**Computed effects of mutations in a nanobody against a LysR family transcriptional regulator from Bacteroidota**

The target is a LysR family transcriptional regulator from Bacteroidota, and the sequence used may be one domain of it. Proteins of this family typically bind DNA through a winged helix-turn-helix domain near the N-terminus.

Target sequence: MFDFRLKVFDTVAKRLNFTKAANELNITQPAVTKHIKEIELNFNIKLFERNGTKIKLTKAGEILLKYTEEILVMSQMC

The binder is a nanobody of 113 residues, numbered sequentially along the chain rather than by an antibody scheme.

Starting binder sequence: QVQLQESGGGLVQAGGSLRLSCAASGNTDDIDTMGWYRQAPGKEREFVAAIFYDGSANYADSVKGRFTISRDNAKNTVYLQMNSLKPEDTAVYYCASDYDDYWGQGTQVTVSS

Backbone model:
């Protein structure tokens, strides 16, 4: 079962911009933020960290992205 | 295609206050984060403050407790309230966003002792 929150995370991780991810997914930026926070709460992790005016993945975020990409590839093969 | 316009700089005595503004125009739809950097003569540009997509802010250690960043999303404008200014705060202050490596012209802040 494909979880839309993983697609949201994948999009934010690739754009490193919550607003741009929201526009690509045709949802609101607060909805993107909510989905990310739900993942973070469920696993008690932080997925993004801040560097000046930019964001980047945490180590936990890098790990989750790797698994997320594998899940997305598997769903396309099916 | 994003334009950043700083204002509010000037000359002030130590202990004084200034409020900087930065208005963004053009293709602002994808701006998540706005903030400030500064560069003193002969030094590298340094981070000062940023306000992020969720409204939270980060500050450089050298300005914490003295500077406050805020944003008016309806106007695509960010503000930097600078209190208890020190001569060490003398620099050109640049507005920045997360979108690209855009900088305004900068606004000079000079703090005299």
């Amino acid at each position: 079962m494909f979880d839309f929150r993983l697609k949201v995370f994948d999009t934010v991780a690739k754009r490193l911009n919550f607003t741009k991810a929201a526009n690509e997914l045709n949802i609101t930026q607060p909805a993107v933020t909510k989905h990310i926070k739900e993942i973070e709460l469920n696993f008690n992790i932080k997925l993004f960290e801040r560097n000046g005016t930019k964001i980047k993945l945490t180590k936990a975020g890098e790990i989750l992205l790797k698994y997320t990409e594998e899940i997305l590839v598997m769903s396309q093969m099916c | 295609q994003v334009q950043l316009q700083e204002s509010g700089g000037g000359l002030v005595q130590a202990g004084g206050s200034l409020r900087l503004s930065c208005a963004a125009s053009g293709n602002t739809d994808d701006i998540d984060t706005m903030g400030w950097y500064r560069q003193a003569p002969g030094k590298e540009r340094e981070f000062v403050a940023a306000i992020f997509y969720d409204g939270s802010a980060n500050y450089a250690d050298s300005v914490k407790g003295r500077f406050t960043i805020s944003r008016d999303n309806a106007k695509n404008t960010v503000y930097l309230q600078m209190n208890s200014l020190k001569p060490e705060d003398t620099a050109v202050y640049y507005c920045a966003s997360d979108y690209d490596d855009y900088w305004g012209q900068g606004t000079q802040v000079t703090v005299s002792s």

Structures and outcomes alike are computed by a structural model; they are plausible, but none has been tested by experiment.

In the starting model, CDR1 sits against the target's Leu16 to Lys20 region. The backbone of binder Asp30 hydrogen-bonds to target Asn17, and its side chain reaches Asn23 and Lys20. Binder Asp32 hydrogen-bonds to Phe18 and Thr19. Binder Thr33, Ala50 and framework Tyr37 meet target Thr53, while framework Phe47 lies against Gly52. In CDR2, binder Phe52 contacts target Arg50 and Ile55, Tyr53 contacts Phe18 and Gln29, Asp54 forms a salt bridge with Arg50, and Ser56 hydrogen-bonds to Arg50. CDR3 contributes a hydrogen bond from binder Asp98 to target Asn17. This design is the first baseline, and each step below is compared with the baseline current at that point.

The first step is p.Asp98Glu, in CDR3. The variant and the baseline are predicted to bind about equally, so the baseline stays. Asp98 hydrogen-bonds to target Asn17, and Glu98 keeps that bond. Nearby, binder Tyr99 gains a hydrogen bond to Asn17 and Asp100 a salt bridge with target Lys54. Glutamate has the same charge and one more carbon, which probably explains why the original bond survives; the extra contacts bring no predicted benefit.

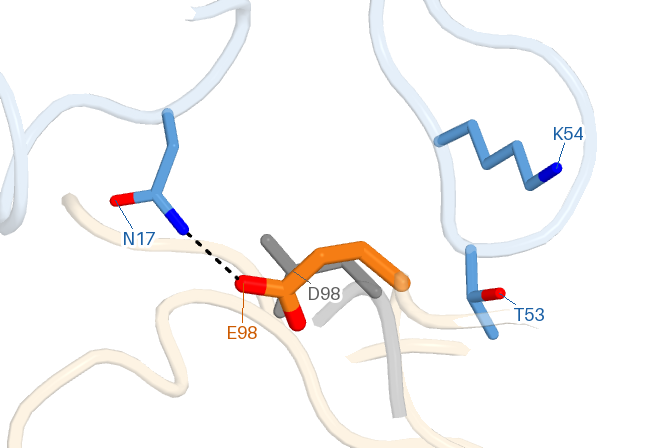
Close-up of p.Asp98Glu with target residues Asn17, Thr53 and Lys54; the old side chain is gray, the new one orange and the target blue. Throughout, dashed lines are the polar contacts of just the one model drawn; some don't hold up in repeat predictions, and the text doesn't count them.

The next step is p.Tyr53Ile, in CDR2. Upon this mutation, the complex with the target is predicted to form far less readily, and the baseline is kept. Tyr53 lies against target Phe18 and Gln29, whereas the model cannot place Ile53 with any certainty. Isoleucine is smaller and lacks the aromatic ring and hydroxyl, so it may not replace what tyrosine offers here.

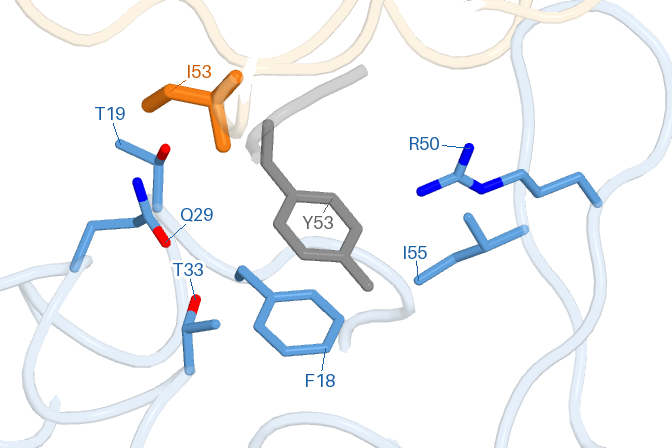
Close-up of p.Tyr53Ile, laid onto the earlier design's pose, with target residues Phe18, Gln29 and Arg50 among those drawn.

The binder is then changed by p.Tyr99Thr, in CDR3. What follows for predicted binding is a plain enhancement, and Thr99 is carried into the new baseline. Tyr99 has no steady partner on the target, and Thr99 makes only slight contact with target Asn17. The contacts therefore do not account for the gain; a smaller side chain may simply be easier to accommodate at this spot.

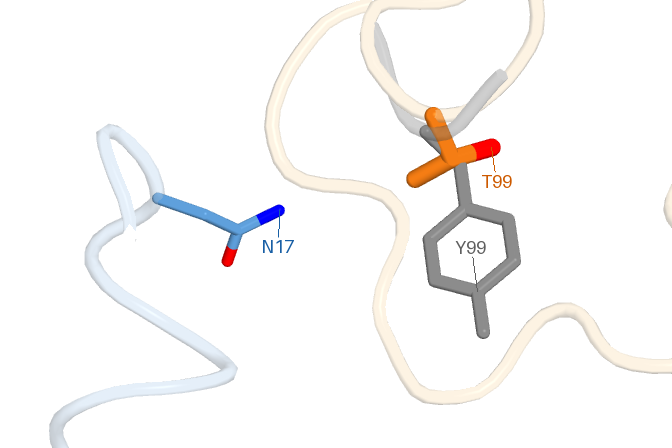
Close-up of p.Tyr99Thr with target residue Asn17.

In the following step, p.Asp32Pro alters CDR1. The variant's engagement with the target likely fades, by a large margin, and the baseline stands. Asp32 touches target Asn17, Phe18 and Thr19, with hydrogen bonds to the backbone of Phe18 and Thr19 and to the Thr19 side chain. Pro32 has no reliable modelled position. Proline's side chain cannot form hydrogen bonds, so losing that network is a likely cause.

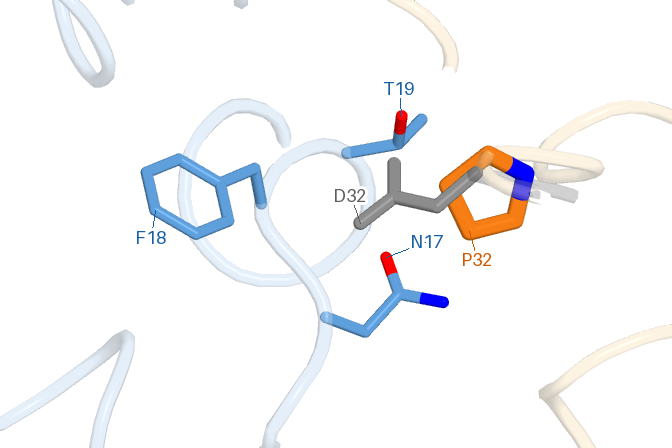
Close-up of p.Asp32Pro, laid onto the earlier design's pose, with target residues Asn17, Phe18 and Thr19.

For p.Ala50Leu, in CDR2, the reading is probably a large loss in affinity, and the mutation is dropped. Ala50 rests against target Thr53, but the placement of Leu50 is uncertain. Leucine is considerably bulkier than alanine, and the space beside Thr53 may not admit it.

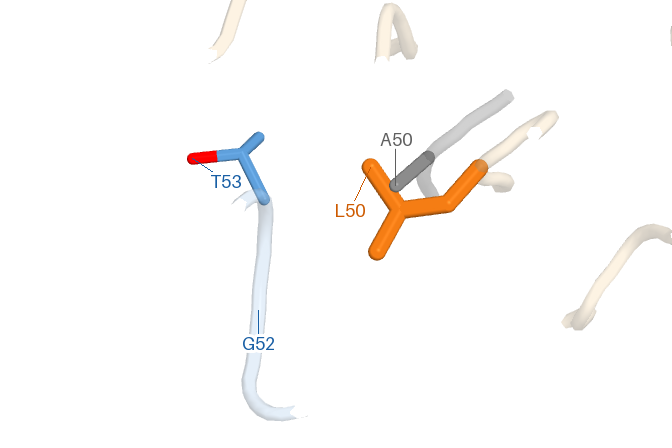
Close-up of p.Ala50Leu with target residues Gly52 and Thr53.

Two mutations come together in the next step: p.Ala50Phe in CDR2 and p.Ser97Asn in CDR3. The double variant is predicted to bind far more weakly than the baseline, which is retained. Ala50 contacts target Thr53 and Ser97 grazes the same residue; neither replacement settles into a dependable position. Phe50 adds even more bulk than leucine at that position, which may contribute, but the share owed to Asn97 cannot be separated.

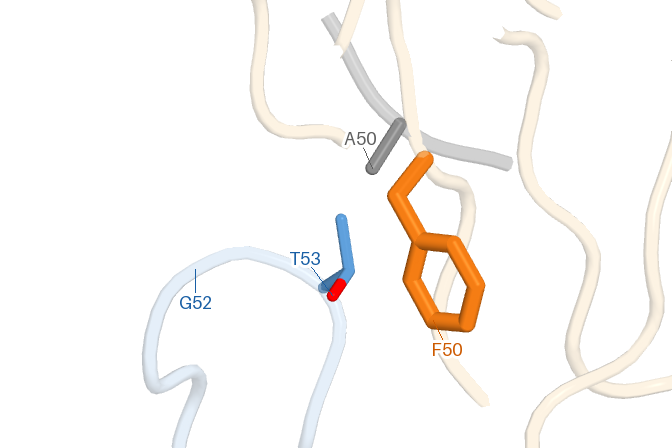
Close-up of p.Ala50Phe with target residues Gly52 and Thr53.

Position 53 is revisited with p.Tyr53Arg. Upon this mutation, the complex is predicted to form far less readily, so Tyr53 remains. In the current baseline, Tyr53 contacts target Phe18 and Gln29, and its backbone hydrogen-bonds to Gln29. The model gives no trustworthy location for Arg53. A long, positively charged side chain is a poor substitute for an aromatic one beside Phe18, and target Arg50 nearby may add repulsion.

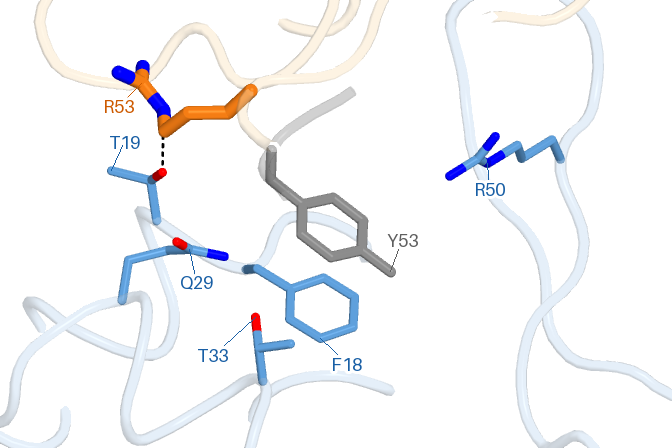
Close-up of p.Tyr53Arg with target residues Phe18, Gln29 and Arg50 among those drawn.

The binder is next changed by p.Asp54Asn, in CDR2. What follows for predicted binding is a plain impairment, and Asp54 is kept. Asp54 forms a salt bridge with target Arg50; Asn54 makes only marginal contact with it. The two side chains are similar in size, but asparagine is uncharged, so the lost charge pairing is the likely reason.

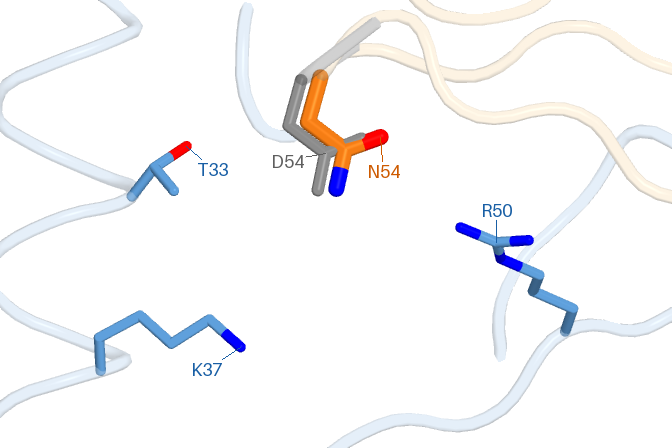
Close-up of p.Asp54Asn with target residues Thr33, Lys37 and Arg50.

Another step pairs p.Asp29Glu with p.Gly35Tyr, both in CDR1. The variant's engagement with the target likely fades, and severely, leaving the baseline unchanged. Asp29 lies at the edge of target Thr19 and Gly35 at the edge of Thr53, each with minimal contact. Neither new side chain is placed convincingly. Replacing glycine, which has no side chain beyond hydrogen, with large tyrosine is a possible source of crowding, though the pair does not reveal which mutation matters.

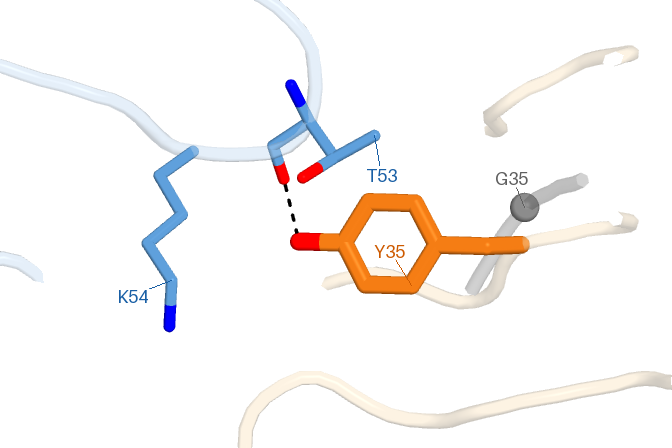
Close-up of p.Gly35Tyr with target residues Thr53 and Lys54.

With p.Tyr53Val, the reading is probably a loss in affinity, plain in size, and Tyr53 again stays. Val53 still touches target Gln29, but the contact with Phe18 and the backbone hydrogen bond to Gln29 disappear. Binder Phe52 also loses its contact with target Ile55. Valine is small and covers less of the target surface, in keeping with the thinner set of contacts.

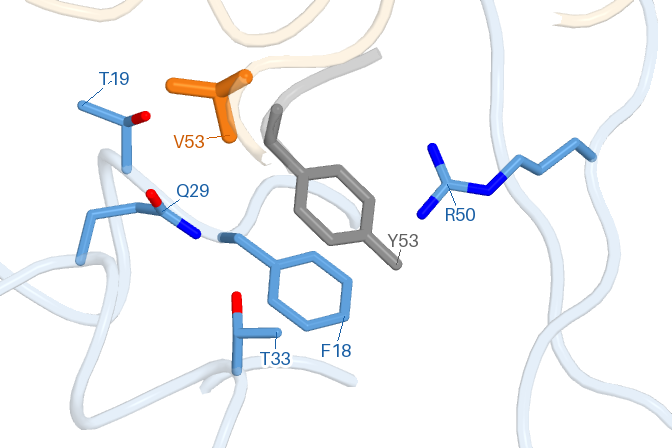
Close-up of p.Tyr53Val with target residues Phe18, Gln29 and Arg50 among those drawn.

The next step joins p.Thr33Asn in CDR1 to p.Phe52Tyr in CDR2. The double variant is predicted to bind more tightly than the baseline, and both mutations are carried forward. Thr33 only lies against target Thr53, while Asn33 also hydrogen-bonds to its backbone. Phe52 contacts Arg50 and Ile55; Tyr52 keeps Arg50 and hydrogen-bonds to the backbone of Gly52, but gives up Ile55. Elsewhere, binder Asn58 gains contact with Arg50 and Asp98 with Lys54, while Asp32 loses contact with Thr19 and Asp54 its salt bridge with Arg50. The added polar side-chain groups may help, but this step alone cannot divide the credit.

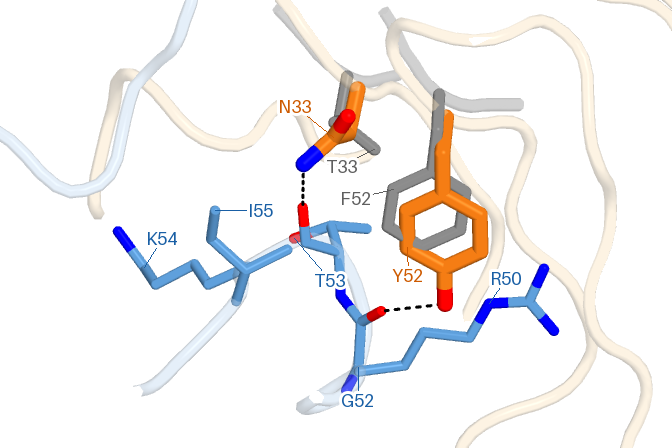
Close-up of p.Thr33Asn and p.Phe52Tyr with target residues Arg50, Gly52, Thr53 and Ile55 among those drawn.

Position 35 returns with p.Gly35Val. Upon this mutation, the complex is predicted to form far less readily, and Gly35 is retained. Gly35 has only a fleeting contact with target Thr53, and the model leaves Val35 without a clear position. As little contact is at stake, the likelier problem is the added side chain itself, in a place that seems to suit glycine.

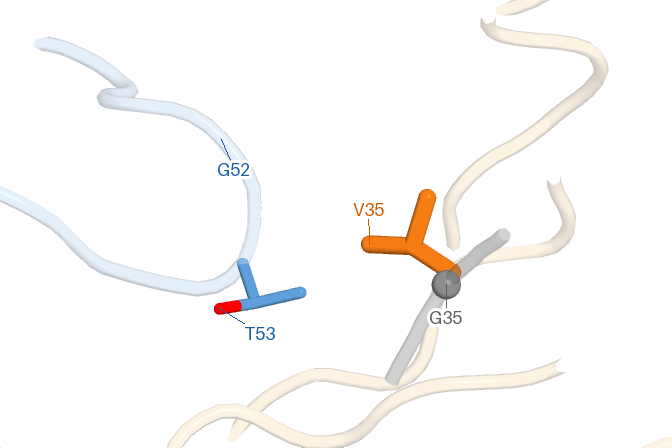
Close-up of p.Gly35Val with target residues Gly52 and Thr53.

The binder is now changed by p.Tyr52Phe, which restores phenylalanine while keeping Asn33. What follows for predicted binding is no net effect, and the baseline keeps Tyr52. Phe52 loses the hydrogen bond to the Gly52 backbone but regains contact with target Ile55. The Asp54 salt bridge with Arg50 also reappears, and binder Asn58 exchanges its packing on Arg50 for a hydrogen bond, while Tyr37 no longer packs on Thr53. These changes may offset one another. Because the variant keeps pace without Tyr52, the gain in the earlier double mutation is better attributed to Asn33.

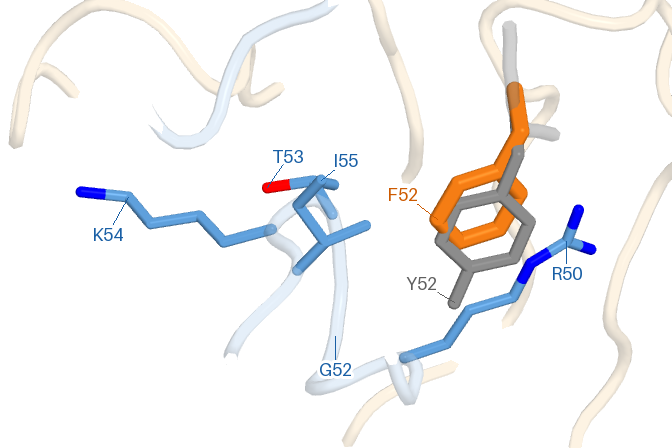
Close-up of p.Tyr52Phe with target residues Arg50, Gly52, Thr53 and Ile55 among those drawn.

In the step that follows, p.Tyr53Leu alters CDR2. The variant's engagement with the target likely intensifies, a plain improvement, and Leu53 enters the baseline. Tyr53 now touches target Phe18, whereas Leu53 lies against Gln29. The Asp54 salt bridge with Arg50 is regained, although Asp32 loses contact with Asn17 and Asn58 with Arg50. Leucine is hydrophobic like valine and isoleucine but not branched next to the backbone, which may let it fit where they do not; the surrounding baseline also differs from the one in which they were tried.

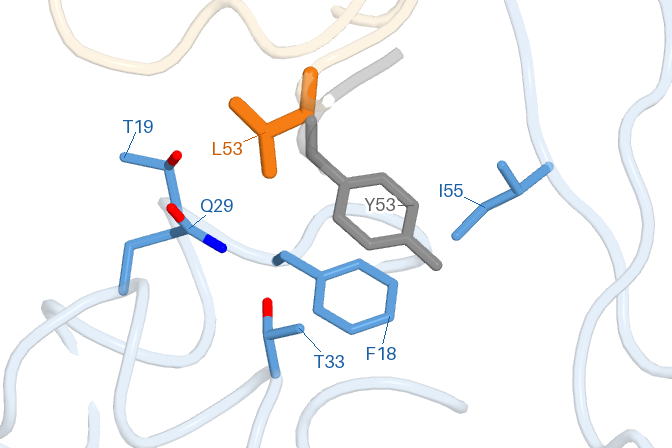
Close-up of p.Tyr53Leu with target residues Phe18, Gln29 and Ile55 among those drawn.

For p.Ala96Ser, in CDR3, the reading is probably no real difference, and Ala96 stays. Ala96 scarcely meets target Thr53, while Ser96 hydrogen-bonds to it. The serine hydroxyl makes this bond possible, yet the contacts do not show why it earns no predicted advantage.

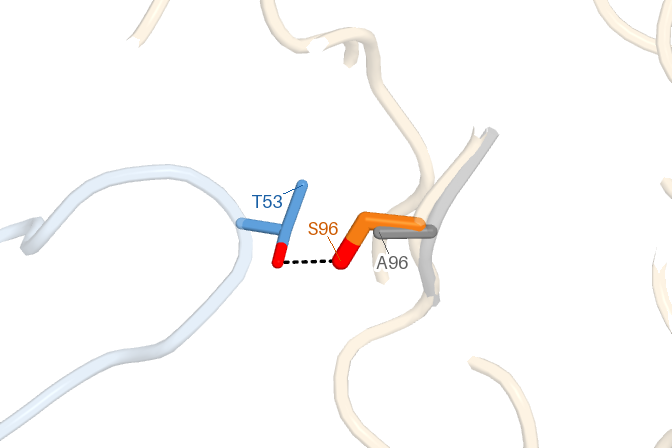
Close-up of p.Ala96Ser with target residue Thr53.

Next comes p.Asn33Glu, in CDR1. The variant is predicted to bind far more weakly than the baseline, so Asn33 is kept. Asn33 lies against target Thr53 and hydrogen-bonds to its backbone; Glu33 has only faint contact with Thr53 and Ile55. The Asp54 salt bridge with Arg50 and the backbone hydrogen bond from Asp98 to Lys54 are also lost. New contacts from Asp32 to Asn17, Leu53 to Phe18 and the Ala57 backbone to Arg50 do not compensate. Glutamate is longer and charged, and appears unable to stand in for asparagine.

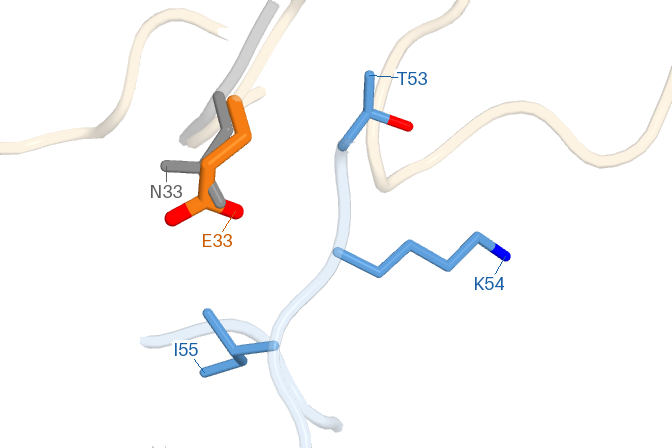
Close-up of p.Asn33Glu with target residues Thr53, Lys54 and Ile55.

The step p.Thr99Tyr puts the original CDR3 residue back into the current baseline. Upon this mutation, the complex is predicted to form far less readily, and Thr99 remains. Thr99 makes light contact with target Asn17 and Lys20; Tyr99 has no well-defined place. The result agrees with the earlier exchange in the opposite direction, and tyrosine's greater size is again a plausible cause.

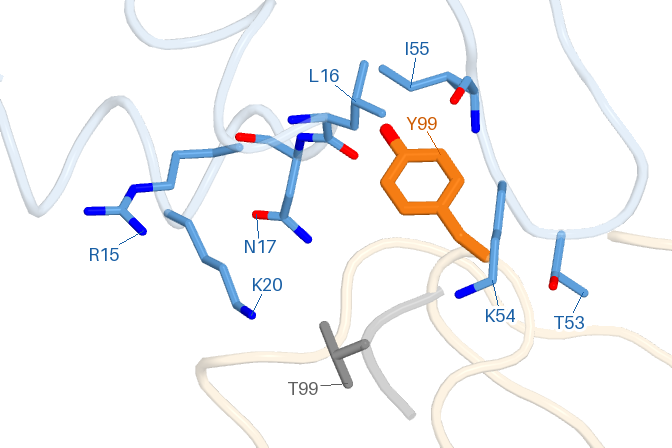
Close-up of p.Thr99Tyr, laid onto the earlier design's pose, with target residues Asn17, Lys20 and Lys54 among those drawn.

The binder is changed by p.Asp100Trp, also in CDR3. What follows for predicted binding is a severe impairment, and Asp100 is retained. Asp100 is only in marginal contact with target Lys54, and the model does not fix a position for Trp100. Tryptophan is much larger and removes a negative charge near a lysine; either change could contribute.

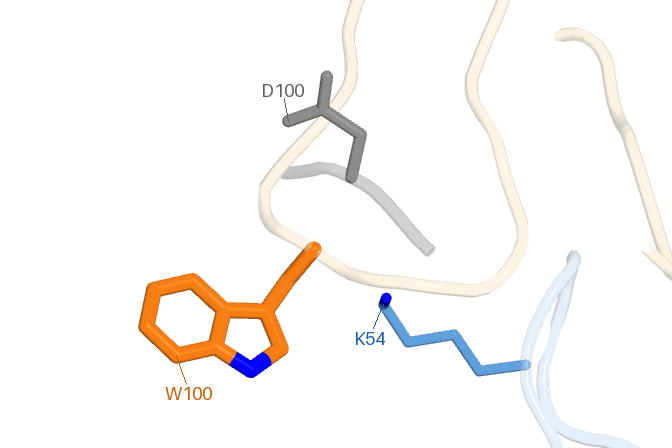
Close-up of p.Asp100Trp, laid onto the earlier design's pose, with target residue Lys54.

The best design overall is therefore the baseline carrying p.Thr33Asn, p.Phe52Tyr, p.Tyr53Leu and p.Tyr99Thr, and it is predicted to bind far better than the starting design.

Final binder sequence: QVQLQESGGGLVQAGGSLRLSCAASGNTDDIDNMGWYRQAPGKEREFVAAIYLDGSANYADSVKGRFTISRDNAKNTVYLQMNSLKPEDTAVYYCASDTDDYWGQGTQVTVSS

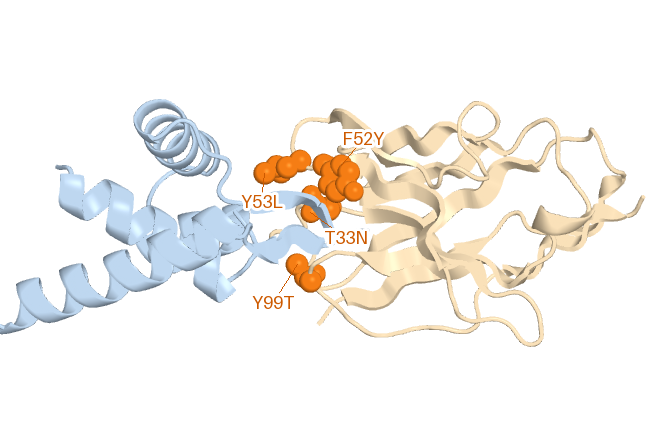
The whole final complex, with the target in pale blue, the binder in pale orange and the side chains that differ from the start as orange spheres.

Taken together, the predictions favor a binder that matches the polar and charged character of this site while keeping its tight spots small. In CDR1, an aspartate at position 32 suits the hydrogen-bonding groups of target Phe18 and Thr19, and proline there is strongly disfavored. Position 33 favors asparagine, which reaches the Thr53 backbone, over glutamate. In CDR2, an acidic residue at position 54 suits target Arg50, although the salt bridge is absent from one improved baseline and so is not the sole determinant. Position 52 accepts either tyrosine or phenylalanine. Position 53 favors leucine in the later baseline and tyrosine over isoleucine, valine or arginine in the earlier ones, so the best choice may depend on its neighbors.

Small residues are favored at positions 35 and 50, near target Thr53: every larger replacement tried there is predicted to do much worse, though one variant at each position carries a second mutation. In CDR3, threonine is preferred to tyrosine at position 99 in both directions of the exchange, and tryptophan at position 100 is best avoided. Position 98 tolerates aspartate or glutamate facing target Asn17, and position 96 tolerates alanine or serine. Those two neutral results carry a wider lesson: an added contact in a model does not by itself imply stronger predicted binding.